# Replacements in a Minibinder Against CheW

The target was the chemotaxis protein CheW from Eubacteriales.

Target sequence: MKEMQIVVFTLNGEICGVDASQVKEIVKFEGLAKMPKMPKFIEGIINLRGMVIPVVNLSKRFSLGELEVTKKTKIIIIEAGEKLIGFIVDDVTEILKLSSQNIEATPDIIQKSYNHYLEYVGKKGEKLISILNLANILTDAELDKLDNGEFESCENC

Starting binder sequence: LYIYELYGNLLKVRDENGNLEYGLVDEDDYDPDETNRFRFRTANGERYVAEIDEDGRVTVWPEEDDQ

Backbone model:
Amino acid sequence: MKEMQIVVFTLNGEICGVDASQVKEIVKFEGLAKMPKMPKFIEGIINLRGMVIPVVNLSKRFSLGELEVTKKTKIIIIEAGEKLIGFIVDDVTEILKLSSQNIEATPDIIQKSYNHYLEYVGKKGEKLISILNLANILTDAELDKLDNGEFESCENC
Amino acid sequence: LYIYELYGNLLKVRDENGNLEYGLVDEDDYDPDETNRFRFRTANGERYVAEIDEDGRVTVWPEEDDQ
Repeated sequence: MKEMQIVVFTLNGEICGVDASQVKEIVKFEGLAKMPKMPKFIEGIINLRGMVIPVVNLSKRFSLGELEVTKKTKIIIIEAGEKLIGFIVDDVTEILKLSSQNIEATPDIIQKSYNHYLEYVGKKGEKLISILNLANILTDAELDKLDNGEFESCENC
Repeated sequence: LYIYELYGNLLKVRDENGNLEYGLVDEDDYDPDETNRFRFRTANGERYVAEIDEDGRVTVWPEEDDQ
């Protein structure tokens, strides 16, 4: 039986979700630190209880427009490839429980084009919720760049 | 229903049957420096109040009973 609890969040007016079991932590956005030579796909870093966590700007990544930081802005922290990655979202609005009849798998041809992060579409009434696997937002190549610290920015190539 | 893990605004709770459920803290209610209580909502849309005693034990009750 597939009954999923999802964390519902917004990105530039779009309604998205992530499996709550994959979320390590949700924190308020209070600014980011910058590092020299950060990869372009990393917006900045945060310090969470002594851990340095790189943060991705999902609106920028998905070409949904620019992030407008408000007091509702959050960072959703996910474990990907044995490291923690933060994802900036416009707001985390609720947690929903969806039954299997209200969840449909995204077709494989679409998932392949999106590095398999568009896992499901959820339904709540007439609303459609894009359920993402945030651990798959970064490609293996991008994750490797974070692991090695040997990153050379492609903009400098 | 009681809380067993809190990760920023995300809660892990269990009902009386031991079922895992997630909750979302109202960010305006939680200030660890000033309060031992906060409000949260579960995936079913139910609203609760949580109170943390000096030993770190958490008591939870429905928001409508907090009058």

All structures and binding outcomes described here were predicted by computer, not measured.

## Mutant 1: L10K/E21L

With L10K/E21L, the binder was predicted to hold the target far more weakly, and the starting design remained the current lead. Binder L10, on strand 2, had rested against target V23 and I26, while binder E21, on strand 3, only grazed target Q5 and K97. The mutant could not be placed reliably on the target. A charged lysine among nonpolar side chains was a plausible cause, although the two replacements were not separated here.

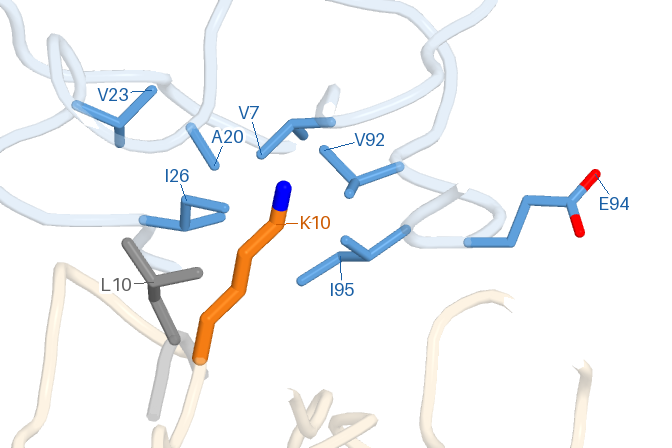
L10K overlaid on the earlier pose, with the old side chain gray, the new one orange and target residues, including V23, I26 and I95, blue. Each close-up shows one of several predicted models, with close polar atoms joined by dashes; the description keeps to bonds found in a majority of the models.

## Mutant 2: Y22S

The Y22S change seemed to hurt predicted binding. On strand 3, binder Y22 had formed a backbone hydrogen bond to target Q5 and lain against target Q5, A20, S21 and I95. No dependable complex emerged with serine, which was probably too small and polar to cover this patch.

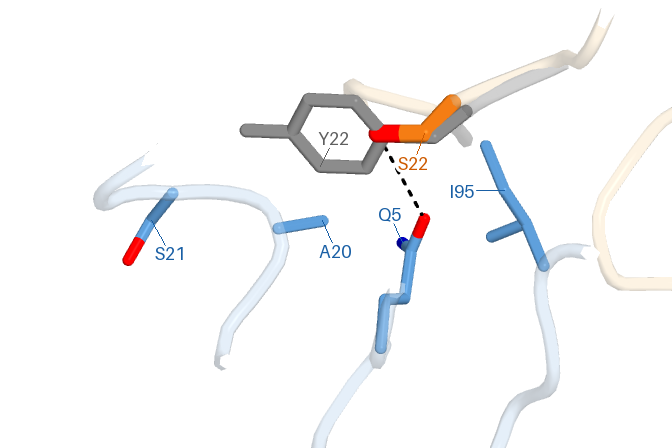
Y22S beside target Q5, A20, S21 and I95.

## Mutant 3: L10W/Y22S

In terms of computed binding, L10W/Y22S was a step backward from the current lead. The binding geometry was again uncertain. Tryptophan may have been too bulky for leucine's place against target V23 and I26, but Y22S had already been harmful alone, so the effect of L10W remained unresolved.

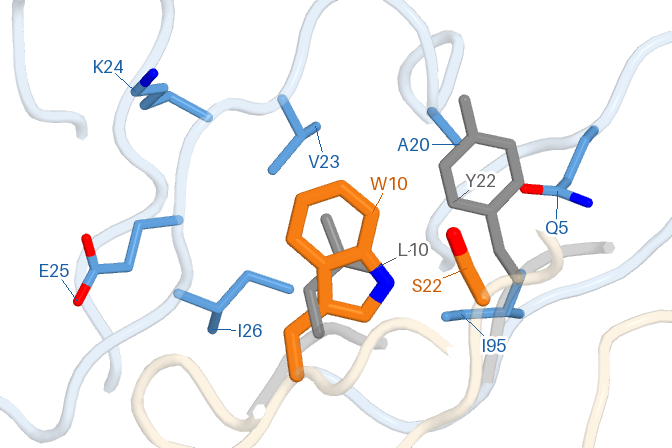
L10W/Y22S near target Q5, A20, V23, I26 and I95.

## Mutant 4: Y7W/Y22F

Within the binding region, Y7W/Y22F had a roughly neutral influence on predicted binding and was not kept. Binder W7, on strand 1, leaned on target E25 as tyrosine had. Binder F22 preserved both the backbone hydrogen bond to target Q5 and the surrounding packing, suggesting that the tyrosine hydroxyl contributed little.

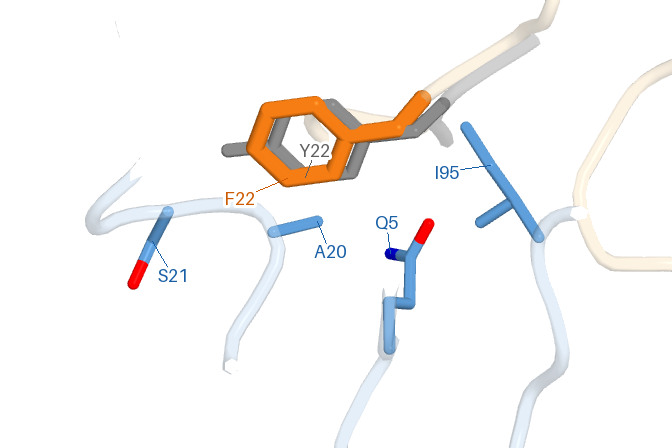
Y22F with target Q5, A20, S21 and I95.

## Mutant 5: Y22L

The computed effect of Y22L was about neutral, leaving the current lead unchanged. Binder L22 retained only the contact with target I95. Binder L20 and A43 also lost their contacts with target Q5, and binder E27 lost its salt bridge to target K74. That these losses cost so little suggested that nonpolar cover for target I95 was the main contribution of binder position 22.

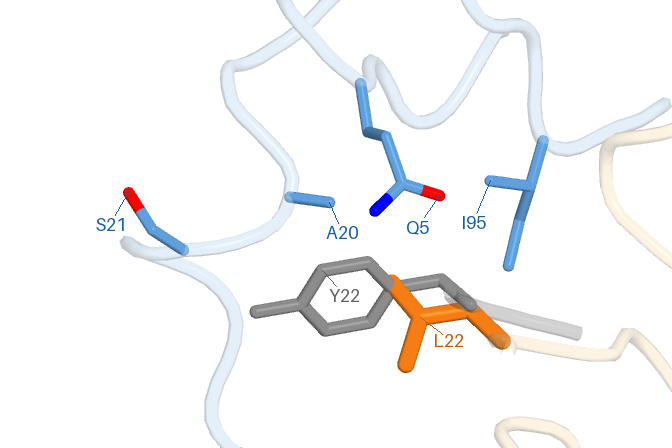
Y22L alongside target Q5, A20, S21 and I95.

## Mutant 6: E21M/A43I

Applied to the current lead, E21M/A43I disfavored modelled binding. Binder A43, in a loop, had nestled against target Q5, I95 and K97, whereas binder E21 had hardly reached the target. The mutant gave no trustworthy pose. Branched isoleucine may have crowded a space suited to alanine, though the methionine could also have contributed.

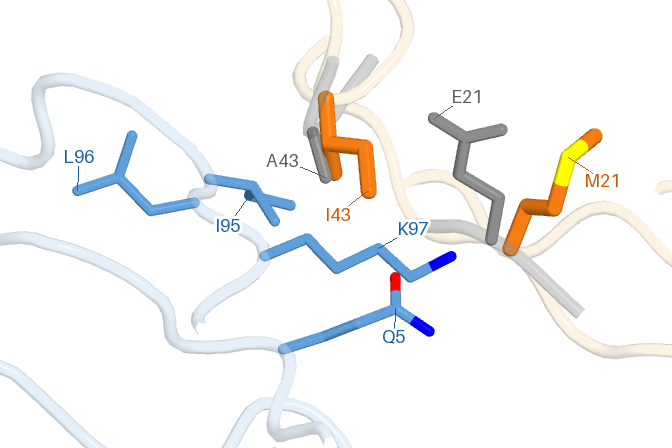
E21M/A43I near target Q5, I95, L96 and K97.

## Mutant 7: Y7R/E16D

With Y7R/E16D, the target was expected to be held more tightly, and this mutant became the current lead. Binder Y7 had touched only target E25. Arginine kept that contact, lay along target K24 and hydrogen-bonded to its backbone, and formed a main-chain hydrogen bond with the backbone of target I26. A long, flexible, positive side chain plausibly suited this strand and its glutamate. Binder loop position 16 had no lasting target contact before or after, so Y7R was the likelier contributor, though it was not tested alone.

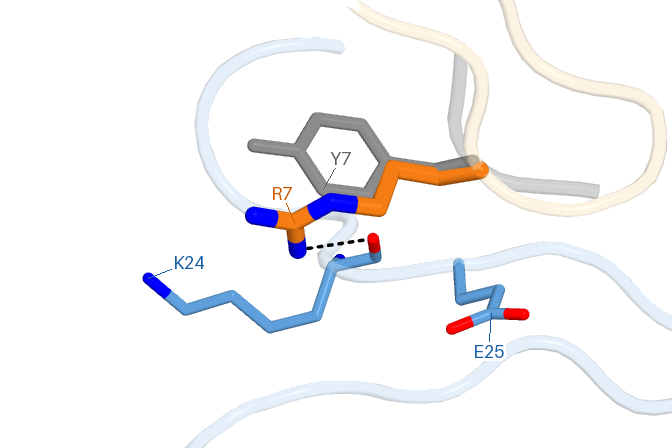
Y7R beside target K24 and E25.

## Mutant 8: L24R

The L24R change appeared to weaken predicted binding. Binder L24, on strand 3, had covered target V92, E94 and I95; arginine instead met target V92, T93 and I95. Binder R7 also came close to the similarly charged target R49. Either that repulsion or a charge beside nonpolar valine and isoleucine could have explained the loss.

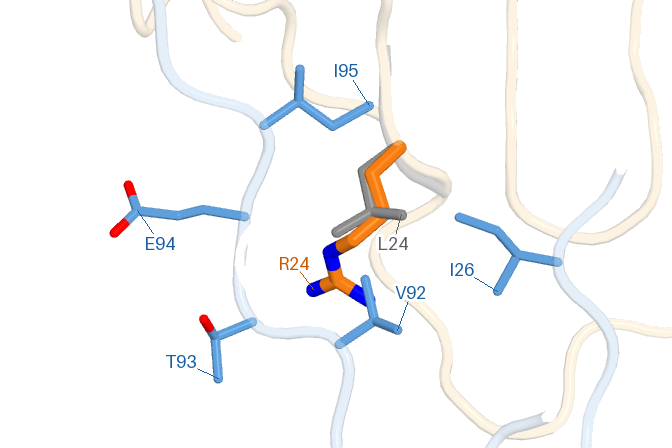
L24R with target V92, T93, E94 and I95.

## Mutant 9: L20I/Y22E

In terms of modelled binding, L20I/Y22E fell behind the current lead. Binder L20, on strand 3, had made a backbone hydrogen bond to target Q5, but isoleucine made no persistent contact. Binder E22 kept the tyrosine's contacts while bringing a negative charge near nonpolar target A20 and I95. Either replacement could have been responsible.

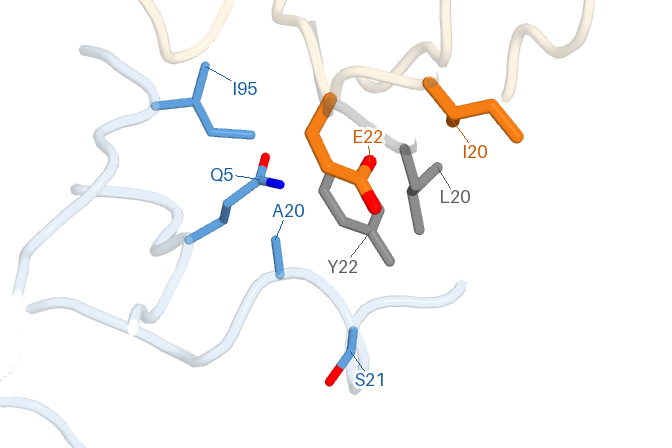
L20I/Y22E near target Q5, A20, S21 and I95.

## Mutant 10: L10D

Within the binding region, L10D strongly disfavored predicted binding. Leucine had fitted against target V23 and I26, and with aspartate no reliable bound arrangement was found. Burying a short, charged side chain there would probably have stripped it of water without offering a partner. The same reasoning fitted the lysine in mutant 1.

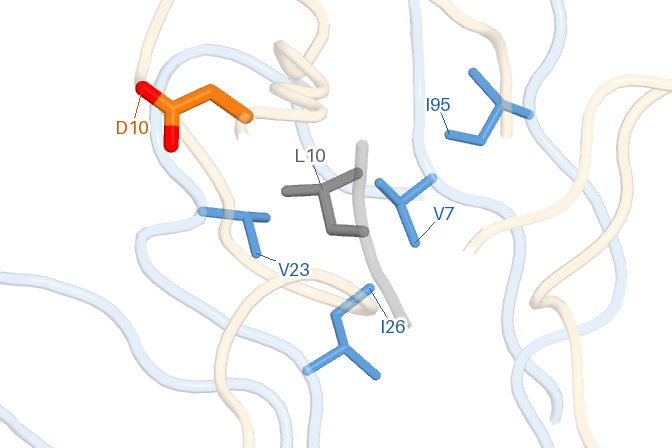
L10D overlaid on the earlier pose, among target V7, V23, I26 and I95.

## Mutant 11: R7Y/A43S

The computed effect of R7Y/A43S was unfavorable for binding. The restored tyrosine touched target E25 and R49 but lacked the hydrogen bonds to the backbone of target K24 and I26. Binder S43 gained a hydrogen bond to target Q5 and lost contact with target K97. The missing backbone bonds were a likely cause, consistent with mutant 7.

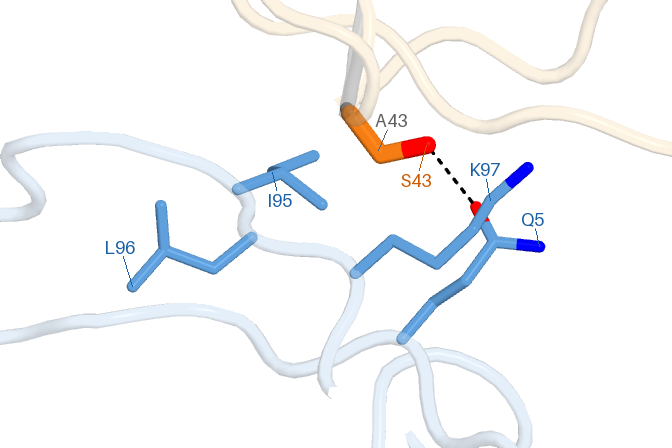
A43S beside target Q5, I95, L96 and K97.

## Mutant 12: G23Y

Applied to the current lead, G23Y was predicted to disfavor binding. Like the glycine it replaced on strand 3, tyrosine only brushed target I95. Binder K12 gained a hydrogen bond to the backbone of target V23, but binder A43 lost its packing against target Q5 and I95, and binder R7 approached the positive target R49. The large ring apparently disturbed other contacts while adding little itself.

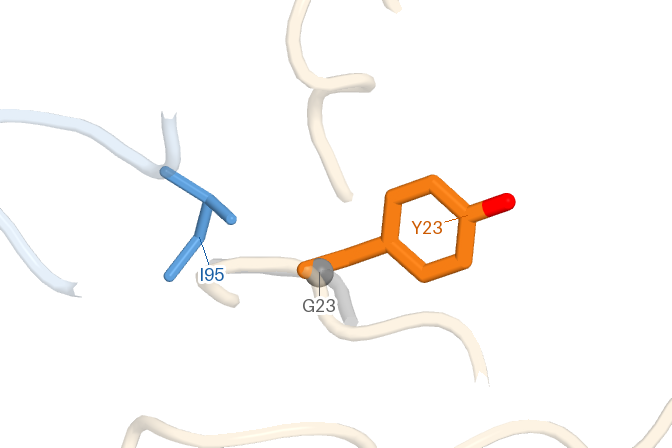
G23Y with target I95.

## Mutant 13: N9Y

With N9Y, the binder was predicted to hold the target more tightly, and the replacement joined Y7R/E16D in the current lead. Binder N9, in a loop, had touched target I26 and shared a backbone-to-backbone hydrogen bond with it. Tyrosine preserved both interactions and also reached target V27, K28 and K74, while binder D28 gained a salt bridge to target K72. The broad ring probably helped by covering valine and the nonpolar stems of the lysines.

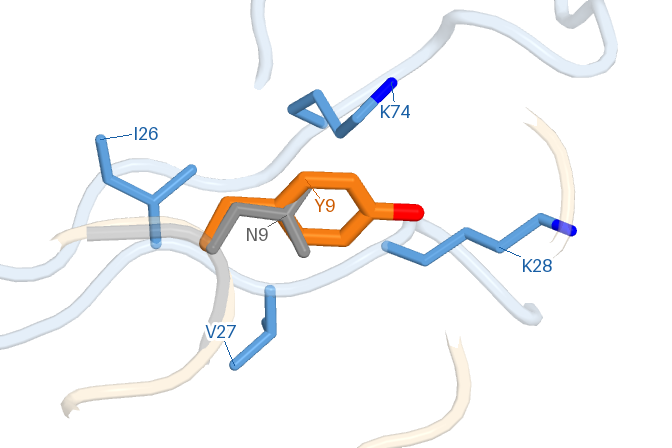
N9Y among target I26, V27, K28 and K74.

## Mutant 14: R7Q/Y9N

The R7Q/Y9N change seemed to hurt computed binding severely. Binder Q7 kept contact with target E25 but lost the packing against target K24 and the backbone bond to target I26. Binder N9 no longer reached target V27, K28 or K74. Contacts gained between binder E27 and target K74, and between binder A43 and target L96, did not compensate. Undoing N9Y presumably explained part of the loss, but the glutamine's share was not isolated.

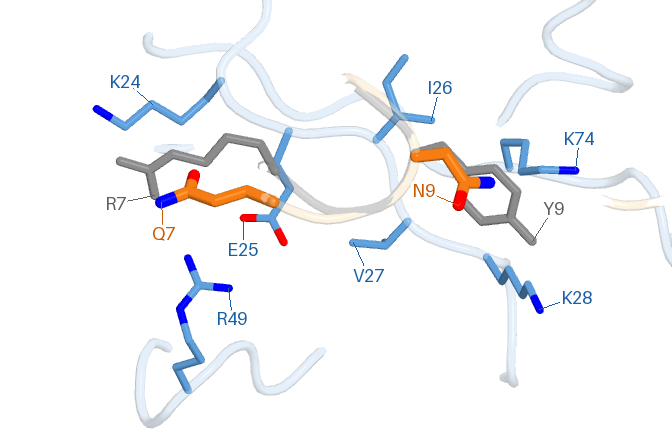
R7Q/Y9N near target K24, E25, I26, V27, K28 and K74.

## Mutant 15: R7K

In terms of predicted binding, R7K was neither a gain nor a loss, so the current lead kept arginine. Lysine gave up contact with target K24 but retained the packing against target E25 and the backbone bond to target I26. Like arginine, it lay near the positive target R49. Either long, basic side chain appeared to serve.

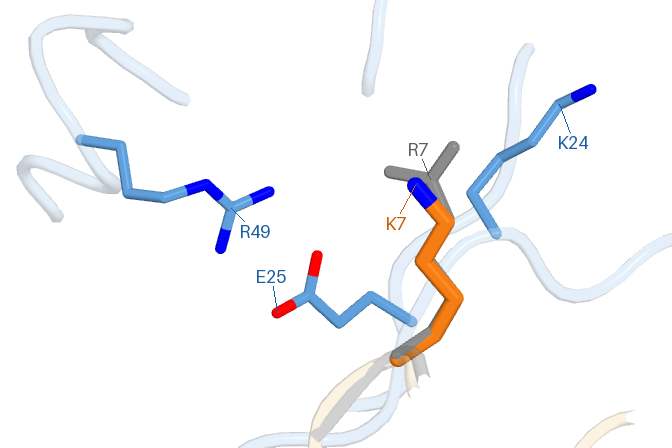
R7K with target K24, E25 and R49.

## Mutant 16: A43S

On its own, A43S had a roughly neutral influence on modelled binding and was not carried forward. Serine stayed against target I95 and exchanged alanine's packing with target Q5 and K97 for a hydrogen bond to that glutamine. Binder Y22 also regained contact with target I95. Although the current lead had since changed, this result pointed to R7Y as the cause of the loss in mutant 11.

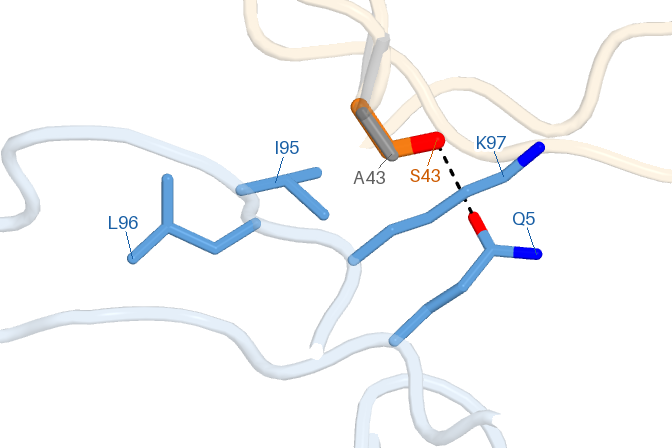
A43S alongside target Q5, I95, L96 and K97.

## Mutant 17: L6I/E21L

The computed effect of L6I/E21L was favorable for binding, and both replacements entered the current lead. Binder position 6, on strand 1, had no sustained target contact with either side chain. Binder E21 had by now formed a salt bridge with target K97, whereas leucine merely grazed target Q5 and K97. Meanwhile, binder A43 traded its packing against target K97 for a backbone-to-backbone hydrogen bond with it, and binder Y22 settled against target I95.

The direct contacts did not explain the gain, which may have come from a shift in how the binder sat, and neither replacement could be credited alone. The result did make L10K the likelier source of the loss in mutant 1.

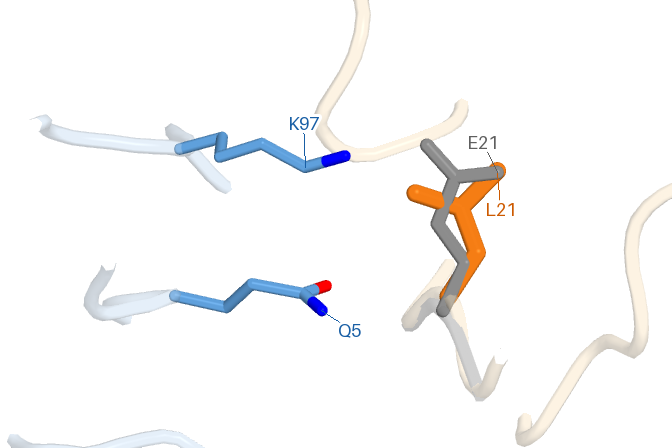
E21L near target Q5 and K97.

## The final design

The best design was mutant 17, which carried L6I/Y7R/N9Y/E16D/E21L relative to the starting binder. It was predicted to bind far better than the start, with a confidently modelled interface.

Final binder sequence: LYIYEIRGYLLKVRDDNGNLLYGLVDEDDYDPDETNRFRFRTANGERYVAEIDEDGRVTVWPEEDDQ

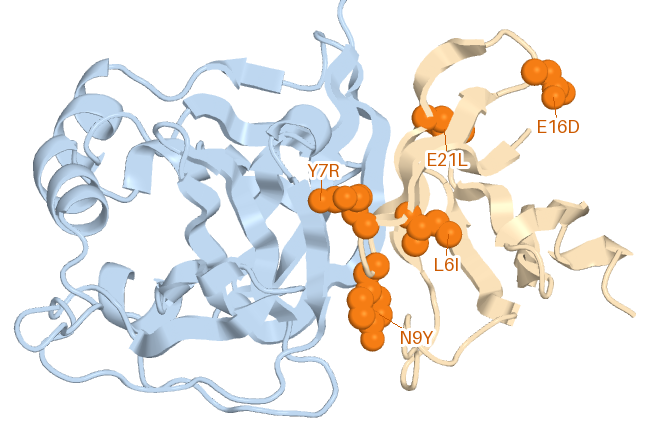
The whole final complex, with the target pale blue, the binder pale orange and the side chains that differ from the start as orange spheres.

## What CheW wanted from a binder

Along target V23 to K28, the predictions favored backbone hydrogen bonds to target I26 from binder positions 7 and 9, supported by side-chain packing. They preferred a long, basic residue at binder position 7, tyrosine over asparagine at position 9, and leucine at position 10 against target V23 and I26.

Around target Q5 and I95, they favored a sizeable hydrophobic residue at binder position 22 (tyrosine, phenylalanine or leucine), leucine at position 24 and a small residue at position 43 (alanine or serine). In the final model, binder L20 and N44 also hydrogen-bonded to target Q5 and K97, and binder D28 and R41 formed salt bridges with target K72 and E94, respectively, though none of these binder residues was replaced alone.

The predictions argued most strongly against charge at binder position 10, and also against serine at position 22, tyrosine in place of glycine at position 23 and arginine at position 24. Isoleucine at binder position 20 or 43 and glutamate at position 22 were suspect as well, but appeared only in double mutants.